User: The target is ribosomal protein S3AE from Pseudomonadota.

Target sequence: MTAPFPIRKECPPGACICERERLLQDIDADLRVLQLTLQEEKRLVERLENLVDLADLERMQARLHAQLGITLRIAPSLNEVRSMRGIGIVVDEQSGLCRKTRQAIPAAIRRSLEQRPEIAYAILNGNDLLRDA

Starting minibinder: DEERERRERERERLLREAREIVREVAEESGEPPAPGEVQLRFEDGIWVVVSVRADEAIQARALLLIRLFLLEQ

This is the structural model for those sequences.
């Protein structure tokens, strides 16, 4: 049975572990991420490219989870010098989440940090394990 | 008082937009126009959609689009 509304096309081989066909056949599956059109993804990415401060980033992190089930993790690397490049930005793997989307979200956030470095500095100060030493 | 009033104005604005989304989805699907009933709740600093009363054919799509709208706010 085909879906009654648009869904994302099948990923190229090796691109992700989205399990598209299995999810479409599972009546209990969460199809939210598969239902994103390319235009909707672009709009989401544009929102994440235009973060205004750390509170905005934290709100978007919480909203991505609440609204789409997407887990966004942001933390300074323990093994690198405290710097903008040392901030880890990762979206967890999950069924239905294509490689493109999983890569686009951290890339957009990193572009926001480049445009507003004060956000990056706030992340580093708020998560500074070295200050406690 | 002021925070309660601000929250209620925001709720009314969000509901108006969400109902428009339901109507637009119904039109795209060729379904008869029907009043879309949407319930929102503010939980832990986040507006969430509690329910959308619409035809089964459009309900999942309407829910997704409302969630995206709420995410972008």
């Amino acid at each position: 049975m085909t879906a009654p509304f648009p869904i994302r096309k099948e990923c190229p081989p090796g691109a992700c572990i989205c399990e598209r066909e299995r999810l479409l056949q599972d009546i209990d599956a969460d199809l939210r991420v598969l239902q994103l059109t390319l235009q909707e993804e672009k709009r989401l990415v544009e929102r994440l490219e235009n973060l205004v401060d750390l509170a905005d980033l934290e709100r978007m992190q919480a909203r991505l989870h609440a609204q789409l089930g997407i887990t966004l993790r942001i933390a300074p690397s323990l093994n690198e010098v405290r710097s903008m490049r040392g901030i880890g930005i990762v979206v967890d793997e999950q069924s239905g989440l294509c490689r493109k989307t999983r890569q686009a979200i951290p890339a957009a956030i990193r572009r926001s940090l480049e445009q507003r470095p004060e956000i990056a500095y706030a992340i580093l100060n708020g998560n500074d394990l070295l200050r406690d030493a | 008082d002021e925070e309660r009033e601000r929250r209620e104005r925001e709720r009314e604005r969000l509901l108006r937009e969400a109902r428009e989304i339901v109507r637009e989805v119904a039109e795209e699907s060729g379904e008869p126009p029907a009043p879309g009933e949407v319930q929102l709740r503010f939980e832990d600093g986040i507006w969430v959609v509690v329910s959308v009363r619409a035809d089964e054919a459009i309900q999942a799509r309407a829910l997704l689009l409302i969630r995206l709208f709420l995410l972008e706010q």

All structures and changes in binding here are predictions, not measurements. What happens with valine in place of the binder's Ala60, lysine in place of both Arg67 and Leu68, and phenylalanine in place of Leu70?

Expert: Predicted affinity decreases sharply. In the starting design, the binder's Leu68, on its second helix, rests against the target's Leu36, Glu40 and Leu68, so lysine may bring charge into a partly greasy patch. The variant has no reliable placement on the target, so its contacts cannot confirm this.

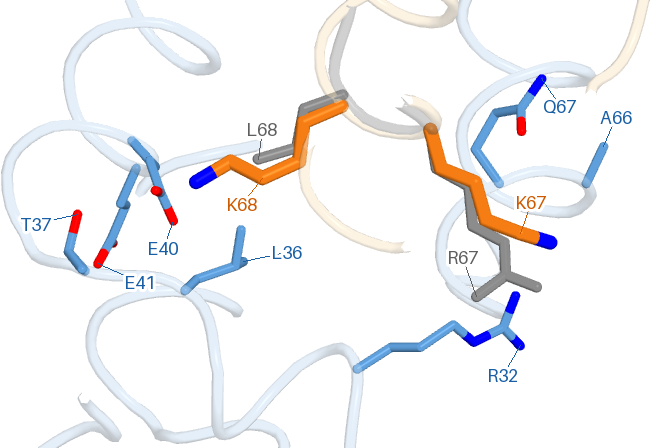
Lysines at binder positions 67 and 68 are overlaid on the starting pose near target Arg32, Leu36 and Glu40, with old side chains gray, new ones orange and target residues blue. Throughout, dashed lines are the polar contacts of just the one model drawn; only those that persist from model to model count as bonds in the text.

User: What about valine in place of Ile46, phenylalanine in place of both Trp47 and Leu71, and arginine in place of Glu72?

Expert: This variant is much less likely to bind, by the model, and its position is uncertain. The binder's Leu71 nestles among the target's Leu44, Met60, Arg63, Leu64, Gln67 and Leu68, where a ring may not fit. Its Glu72 forms a salt bridge with target Arg43, which arginine would probably repel.

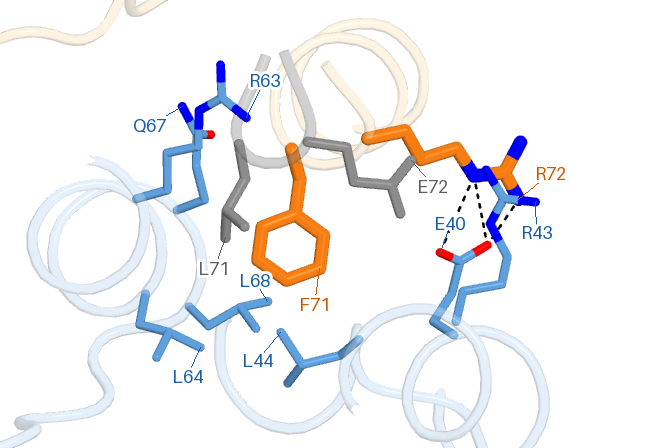
Binder Phe71 and Arg72 appear with target Arg43, Leu44 and Leu64.

User: And methionine in place of both Ile46 and Leu68, lysine in place of Arg61, and phenylalanine in place of Leu71?

Expert: These are predicted to weaken binding greatly, leaving no dependable complex. Phenylalanine may again crowd the pocket, and lysine may not reproduce the salt bridge from binder Arg61 to target Glu40, but the effects cannot be separated.

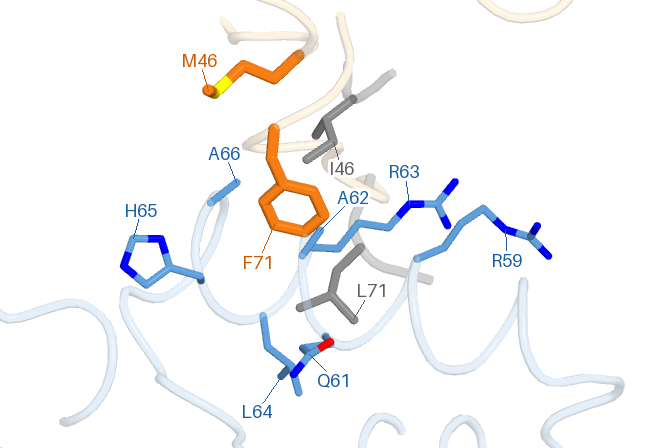
Binder Phe71 and Met46 are overlaid on the starting pose near target Ala62, Arg63 and Ala66.

User: How about glutamate in place of Ala57 and alanine in place of Leu64?

Expert: Predicted affinity increases, and this variant becomes the baseline. Binder position 57 has no lasting target contact either way, and Ala64 lies against target Gln35 as leucine did. The binder's Leu68 actually loses its packing against the target's Leu36 and Leu68, so the contacts do not explain the gain.

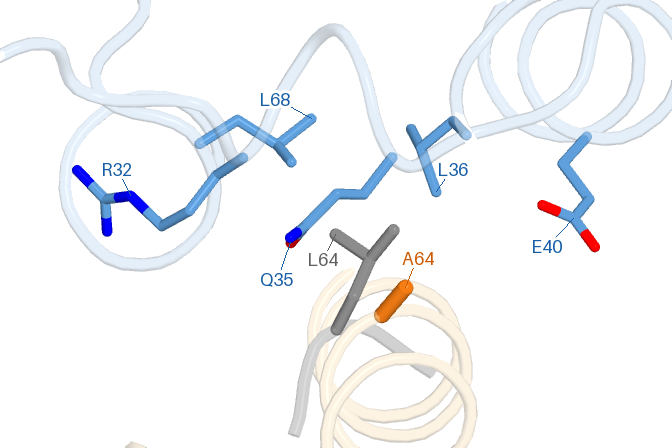
Alanine in place of binder Leu64 is shown with target Gln35 and Leu36.

User: What do glycine in place of Ala60, serine in place of Arg61 and aspartate in place of Glu72 do?

Expert: The result is far inferior by the score, with no trustworthy arrangement. In the baseline, binder Ala60 and Arg61 only graze target Phe5 and Pro6, respectively. Glycine and serine may destabilize the helix, while the shorter aspartate may struggle to reach target Arg43.

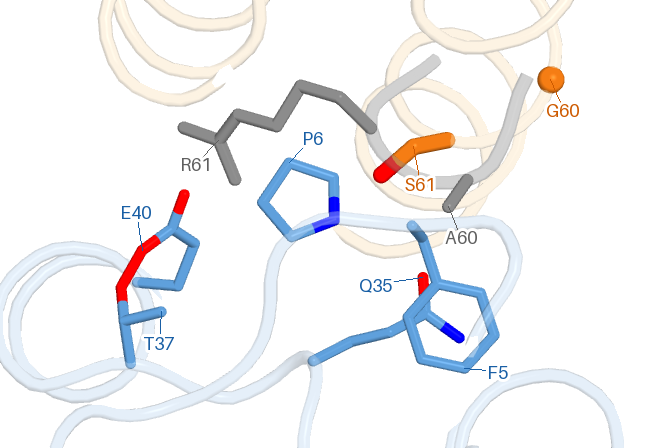
Binder Gly60 and Ser61 appear with target Phe5, Pro6 and Glu40.

User: And lysine in place of Arg61, asparagine in place of Leu70 and aspartate in place of Glu72?

Expert: Binding is predicted to weaken severely, and the binder cannot be placed with confidence. Its Leu70 only brushes target Arg63 and Gln67, but asparagine is a poorer helix former. Aspartate may again strain the salt bridge to target Arg43.

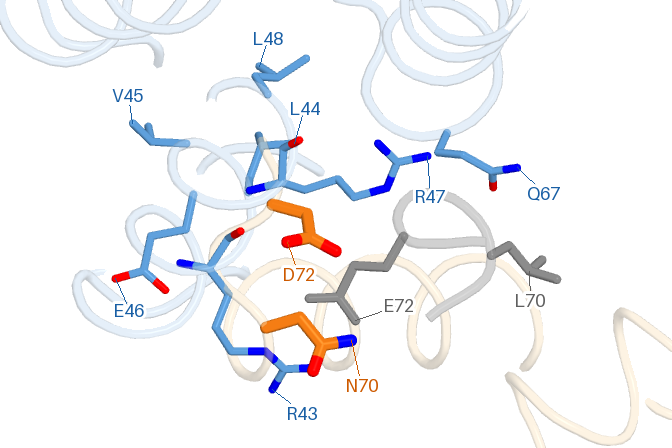
Binder Asn70 and Asp72 are overlaid on the baseline pose near target Arg43, Arg47 and Gln67.

User: What about phenylalanine in place of Ser29, proline in place of Gly36 and glutamine in place of Ala60?

Expert: This combination is predicted to strengthen binding, and all three join the baseline. Where alanine merely skimmed target Phe5, the longer, polar Gln60 hydrogen-bonds to target Gln35. Phe29, on the binder's first helix, now lightly touches target Phe5, and binder Leu65 gains packing against target Glu40. Pro36 makes no steady contact but may stiffen its binder loop. The hydrogen bond is a plausible contributor, though its effect is not isolated.

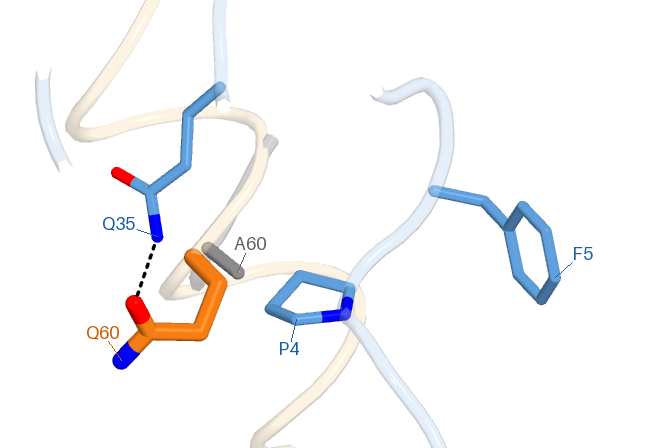
Glutamine in place of binder Ala60 is shown with target Pro4, Phe5 and Gln35.

User: How do valine in place of Ile46 and asparagine in place of Arg67 fare?

Expert: Predicted affinity decreases steeply, and no clear binding mode emerges. Ile46, on the binder's second strand, covers target Ala62 and Ala66. Binder Arg67 lies along target Arg32 and Gln67, despite sharing a positive charge with the former. Shorter side chains may give up packing at both sites.

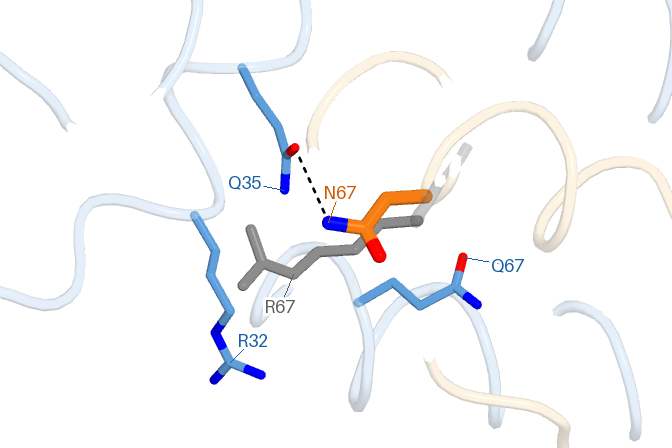
Asparagine in place of binder Arg67 is shown with target Arg32, Gln35 and Gln67.

User: And serine in place of Asp1 with proline in place of Ala64?

Expert: Predicted affinity is essentially unchanged, so the baseline stays. The binder's first residue has no stable target contact in either form, and Pro64 sits against target Gln35 just as alanine does. Proline often disrupts helices, but appears tolerated here.

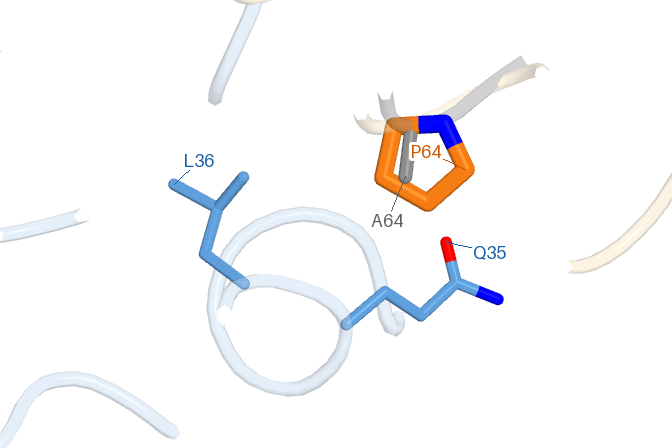
Proline in place of binder Ala64 is shown with target Gln35 and Leu36.

User: What happens with valine in place of Ile46, glutamine in place of Arg61 and lysine in place of Arg67?

Expert: By the model, this variant is far less likely to bind, and it lacks a credible pose. In the current baseline, binder Arg61 forms a salt bridge with target Glu40, which neutral glutamine cannot make. Valine and lysine, though conservative, may also reduce packing.

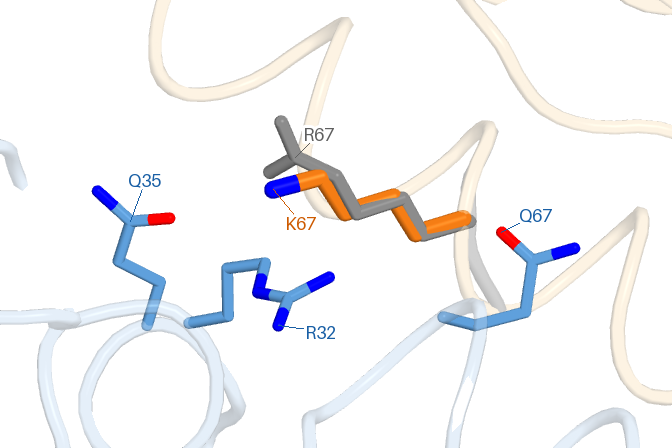
Binder Lys67 is overlaid on the baseline pose near target Arg32, Gln35 and Gln67.

User: What about valine in place of both Ile46 and Leu70, with asparagine in place of Leu71?

Expert: These substitutions are predicted to weaken binding markedly. The binder shifts: Asn71 lies against target Arg47, outside the pocket leucine filled, and Val46 has no steady partner. Binder Trp47 loses its backbone hydrogen bond to target Gln67. New contacts, including a salt bridge from binder Glu24 to target Arg43, do not compensate. A small polar side chain probably cannot anchor in that largely hydrophobic pocket.

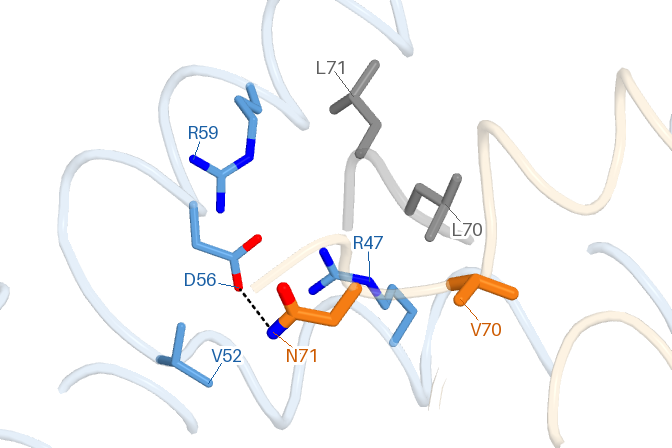
Binder Val70 and Asn71 appear near target Arg47, with the baseline binder overlaid on the variant's pose.

User: And tyrosine in place of both Ile46 and Arg67?

Expert: By the score, the pair is far inferior. Tyr67 meets target Arg63, Gln67 and Leu68 and hydrogen-bonds to the backbone of target Leu64, while position 46 trades target Ala62 and Ala66 for Arg59. The binder moves, losing its Trp47 backbone hydrogen bond and the contacts of its Leu71 with target Leu44 and Leu64. The rings seem to gain their contacts at the expense of more valuable ones.

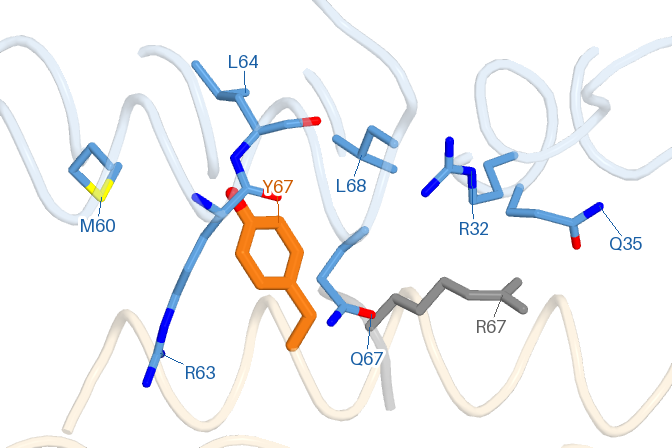
Tyrosine in place of binder Arg67 is shown with target Arg63, Leu64, Gln67 and Leu68.

User: How about tyrosine in place of Phe29, leucine in place of Ala64 and glutamine in place of Leu71?

Expert: Predicted affinity decreases greatly, with no well-defined complex. Binder position 29 is peripheral, and leucine at 64 still allowed the starting design to dock. That leaves polar glutamine in the pocket as the likeliest cause.

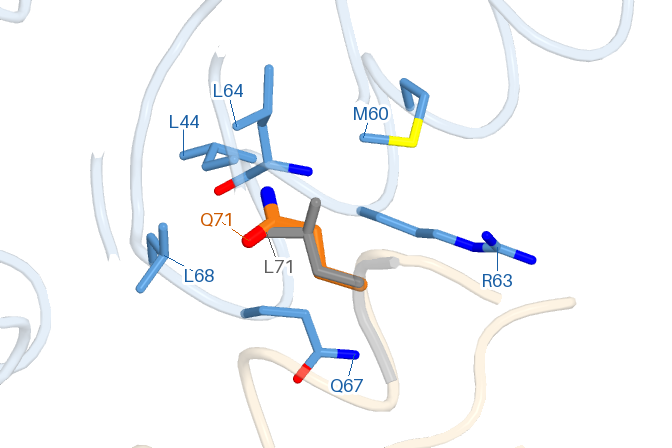
Binder Gln71 is overlaid on the baseline pose among target Leu44, Met60 and Leu64.

User: What do serine in place of Asp1, alanine in place of Glu20, arginine in place of Glu24 and histidine in place of Pro35 do?

Expert: The variant is more likely to bind, by the model, and becomes the baseline. These positions, in the binder's loops and first helix, have no persistent target contact before or after, so the contacts offer no explanation. Removing negative charges might help indirectly.

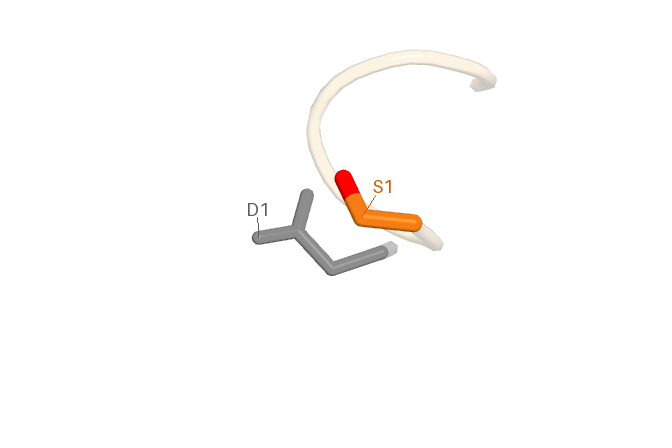
Serine in place of binder Asp1 is shown, with no target residue near enough to draw.

User: And tryptophan in place of both Ile46 and Gln73, phenylalanine in place of Glu56, and glutamate in place of Leu70?

Expert: This set is predicted to weaken binding drastically, leaving the pose unresolved. Tryptophan may be too bulky where binder Ile46 meets the target's alanines. Binder Gln73 makes backbone hydrogen bonds with target Arg47 and Arg63, which a large ring could disturb by repositioning the chain end.

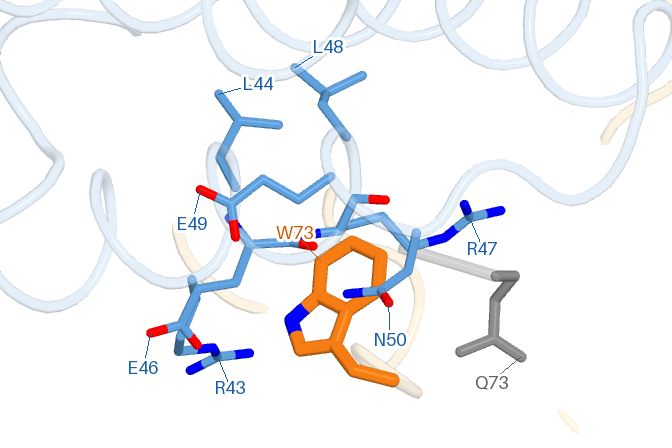
Binder Trp73 is overlaid on the baseline pose near target Arg43 and Arg47.

User: What about serine in place of Glu57, glutamate in place of Arg67 and tyrosine in place of Glu72?

Expert: There is a large decrease in predicted affinity, and no convincing docked structure. Glutamate at binder position 67 might be expected to attract target Arg32, but it may sacrifice arginine's packing. Tyrosine, meanwhile, cannot keep the salt bridge to target Arg43.

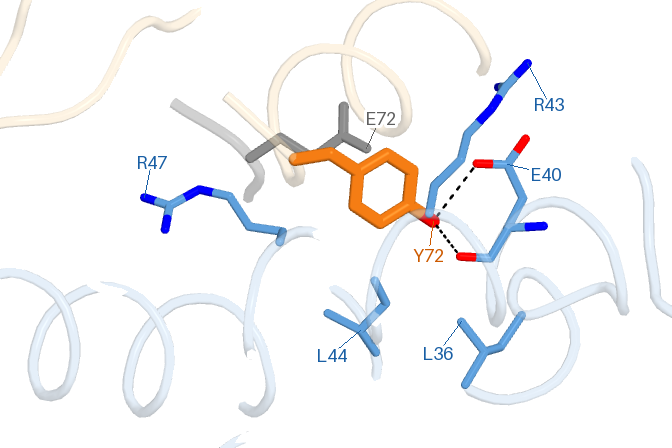
Tyrosine in place of binder Glu72 is shown with target Glu40, Arg43 and Arg47.

User: How do asparagine in place of Ile46, aspartate in place of Gln60, glutamine in place of Leu68 and isoleucine in place of Leu71 fare?

Expert: They are far inferior by the score, and the binder's placement is unreliable. Two of its hydrophobic contact residues turn polar, including Leu68, which in the baseline leans on target Glu40 and Arg43. Aspartate may fall short of target Gln35, and isoleucine's branching may suit the pocket poorly.

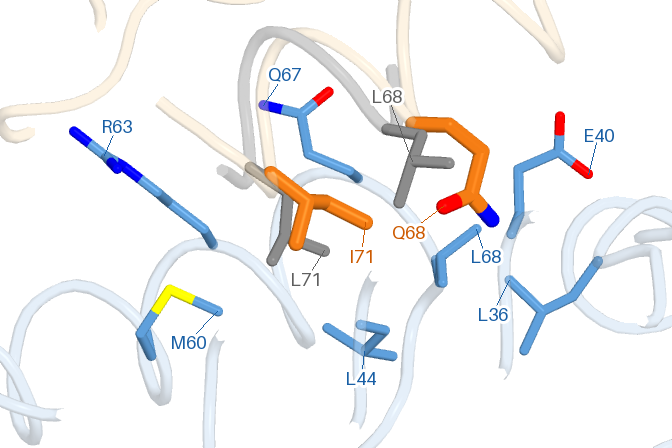
Binder Gln68 and Ile71 appear with target Glu40, Leu44 and Met60.

User: Which design is best overall, and what does this target want from a binder?

Expert: The best is the current baseline: SEERERRERERERLLREARAIVRRVAEEFGEPPAHPEVQLRFEDGIWVVVSVRADEEIQQRALALIRLFLLEQ

It is far superior to the starting design by the score, and its predicted interface is confident. It carries Ser1, Ala20, Arg24, Phe29, His35, Pro36, Glu57, Gln60 and Ala64.

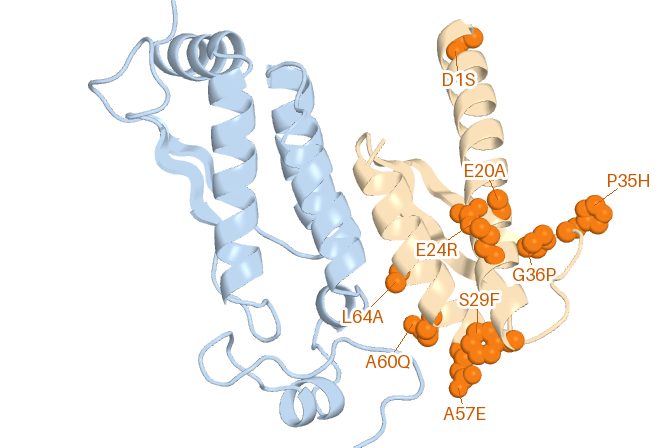
The whole final complex has the target in pale blue and the binder in pale orange, with side chains that differ from the start as orange spheres.

The predictions favor leucine at binder position 71, in the pocket lined by the target's Leu44, Met60, Leu64 and Leu68. Further packing comes from the binder's Leu65, Leu68 and long Arg67. On the binder's second strand, they favor isoleucine at 46 against target Ala62 and Ala66, and a backbone hydrogen bond from Trp47 to target Gln67.

Around this core they favor complementary polar groups: binder Arg61 for target Glu40, binder Glu72 for target Arg43, binder Gln60 for target Gln35, and a chain end that hydrogen-bonds with target Arg47 and Arg63. A small side chain suffices at binder position 64.

Because substitutions always come in groups, these preferences are inferences. The predictions argue against polar or differently shaped residues at binder positions 46 and 71, and against replacing its Arg61, Arg67, Leu68 or Glu72, even conservatively. They favor keeping those residues intact while varying the rim of the interface and positions beyond it.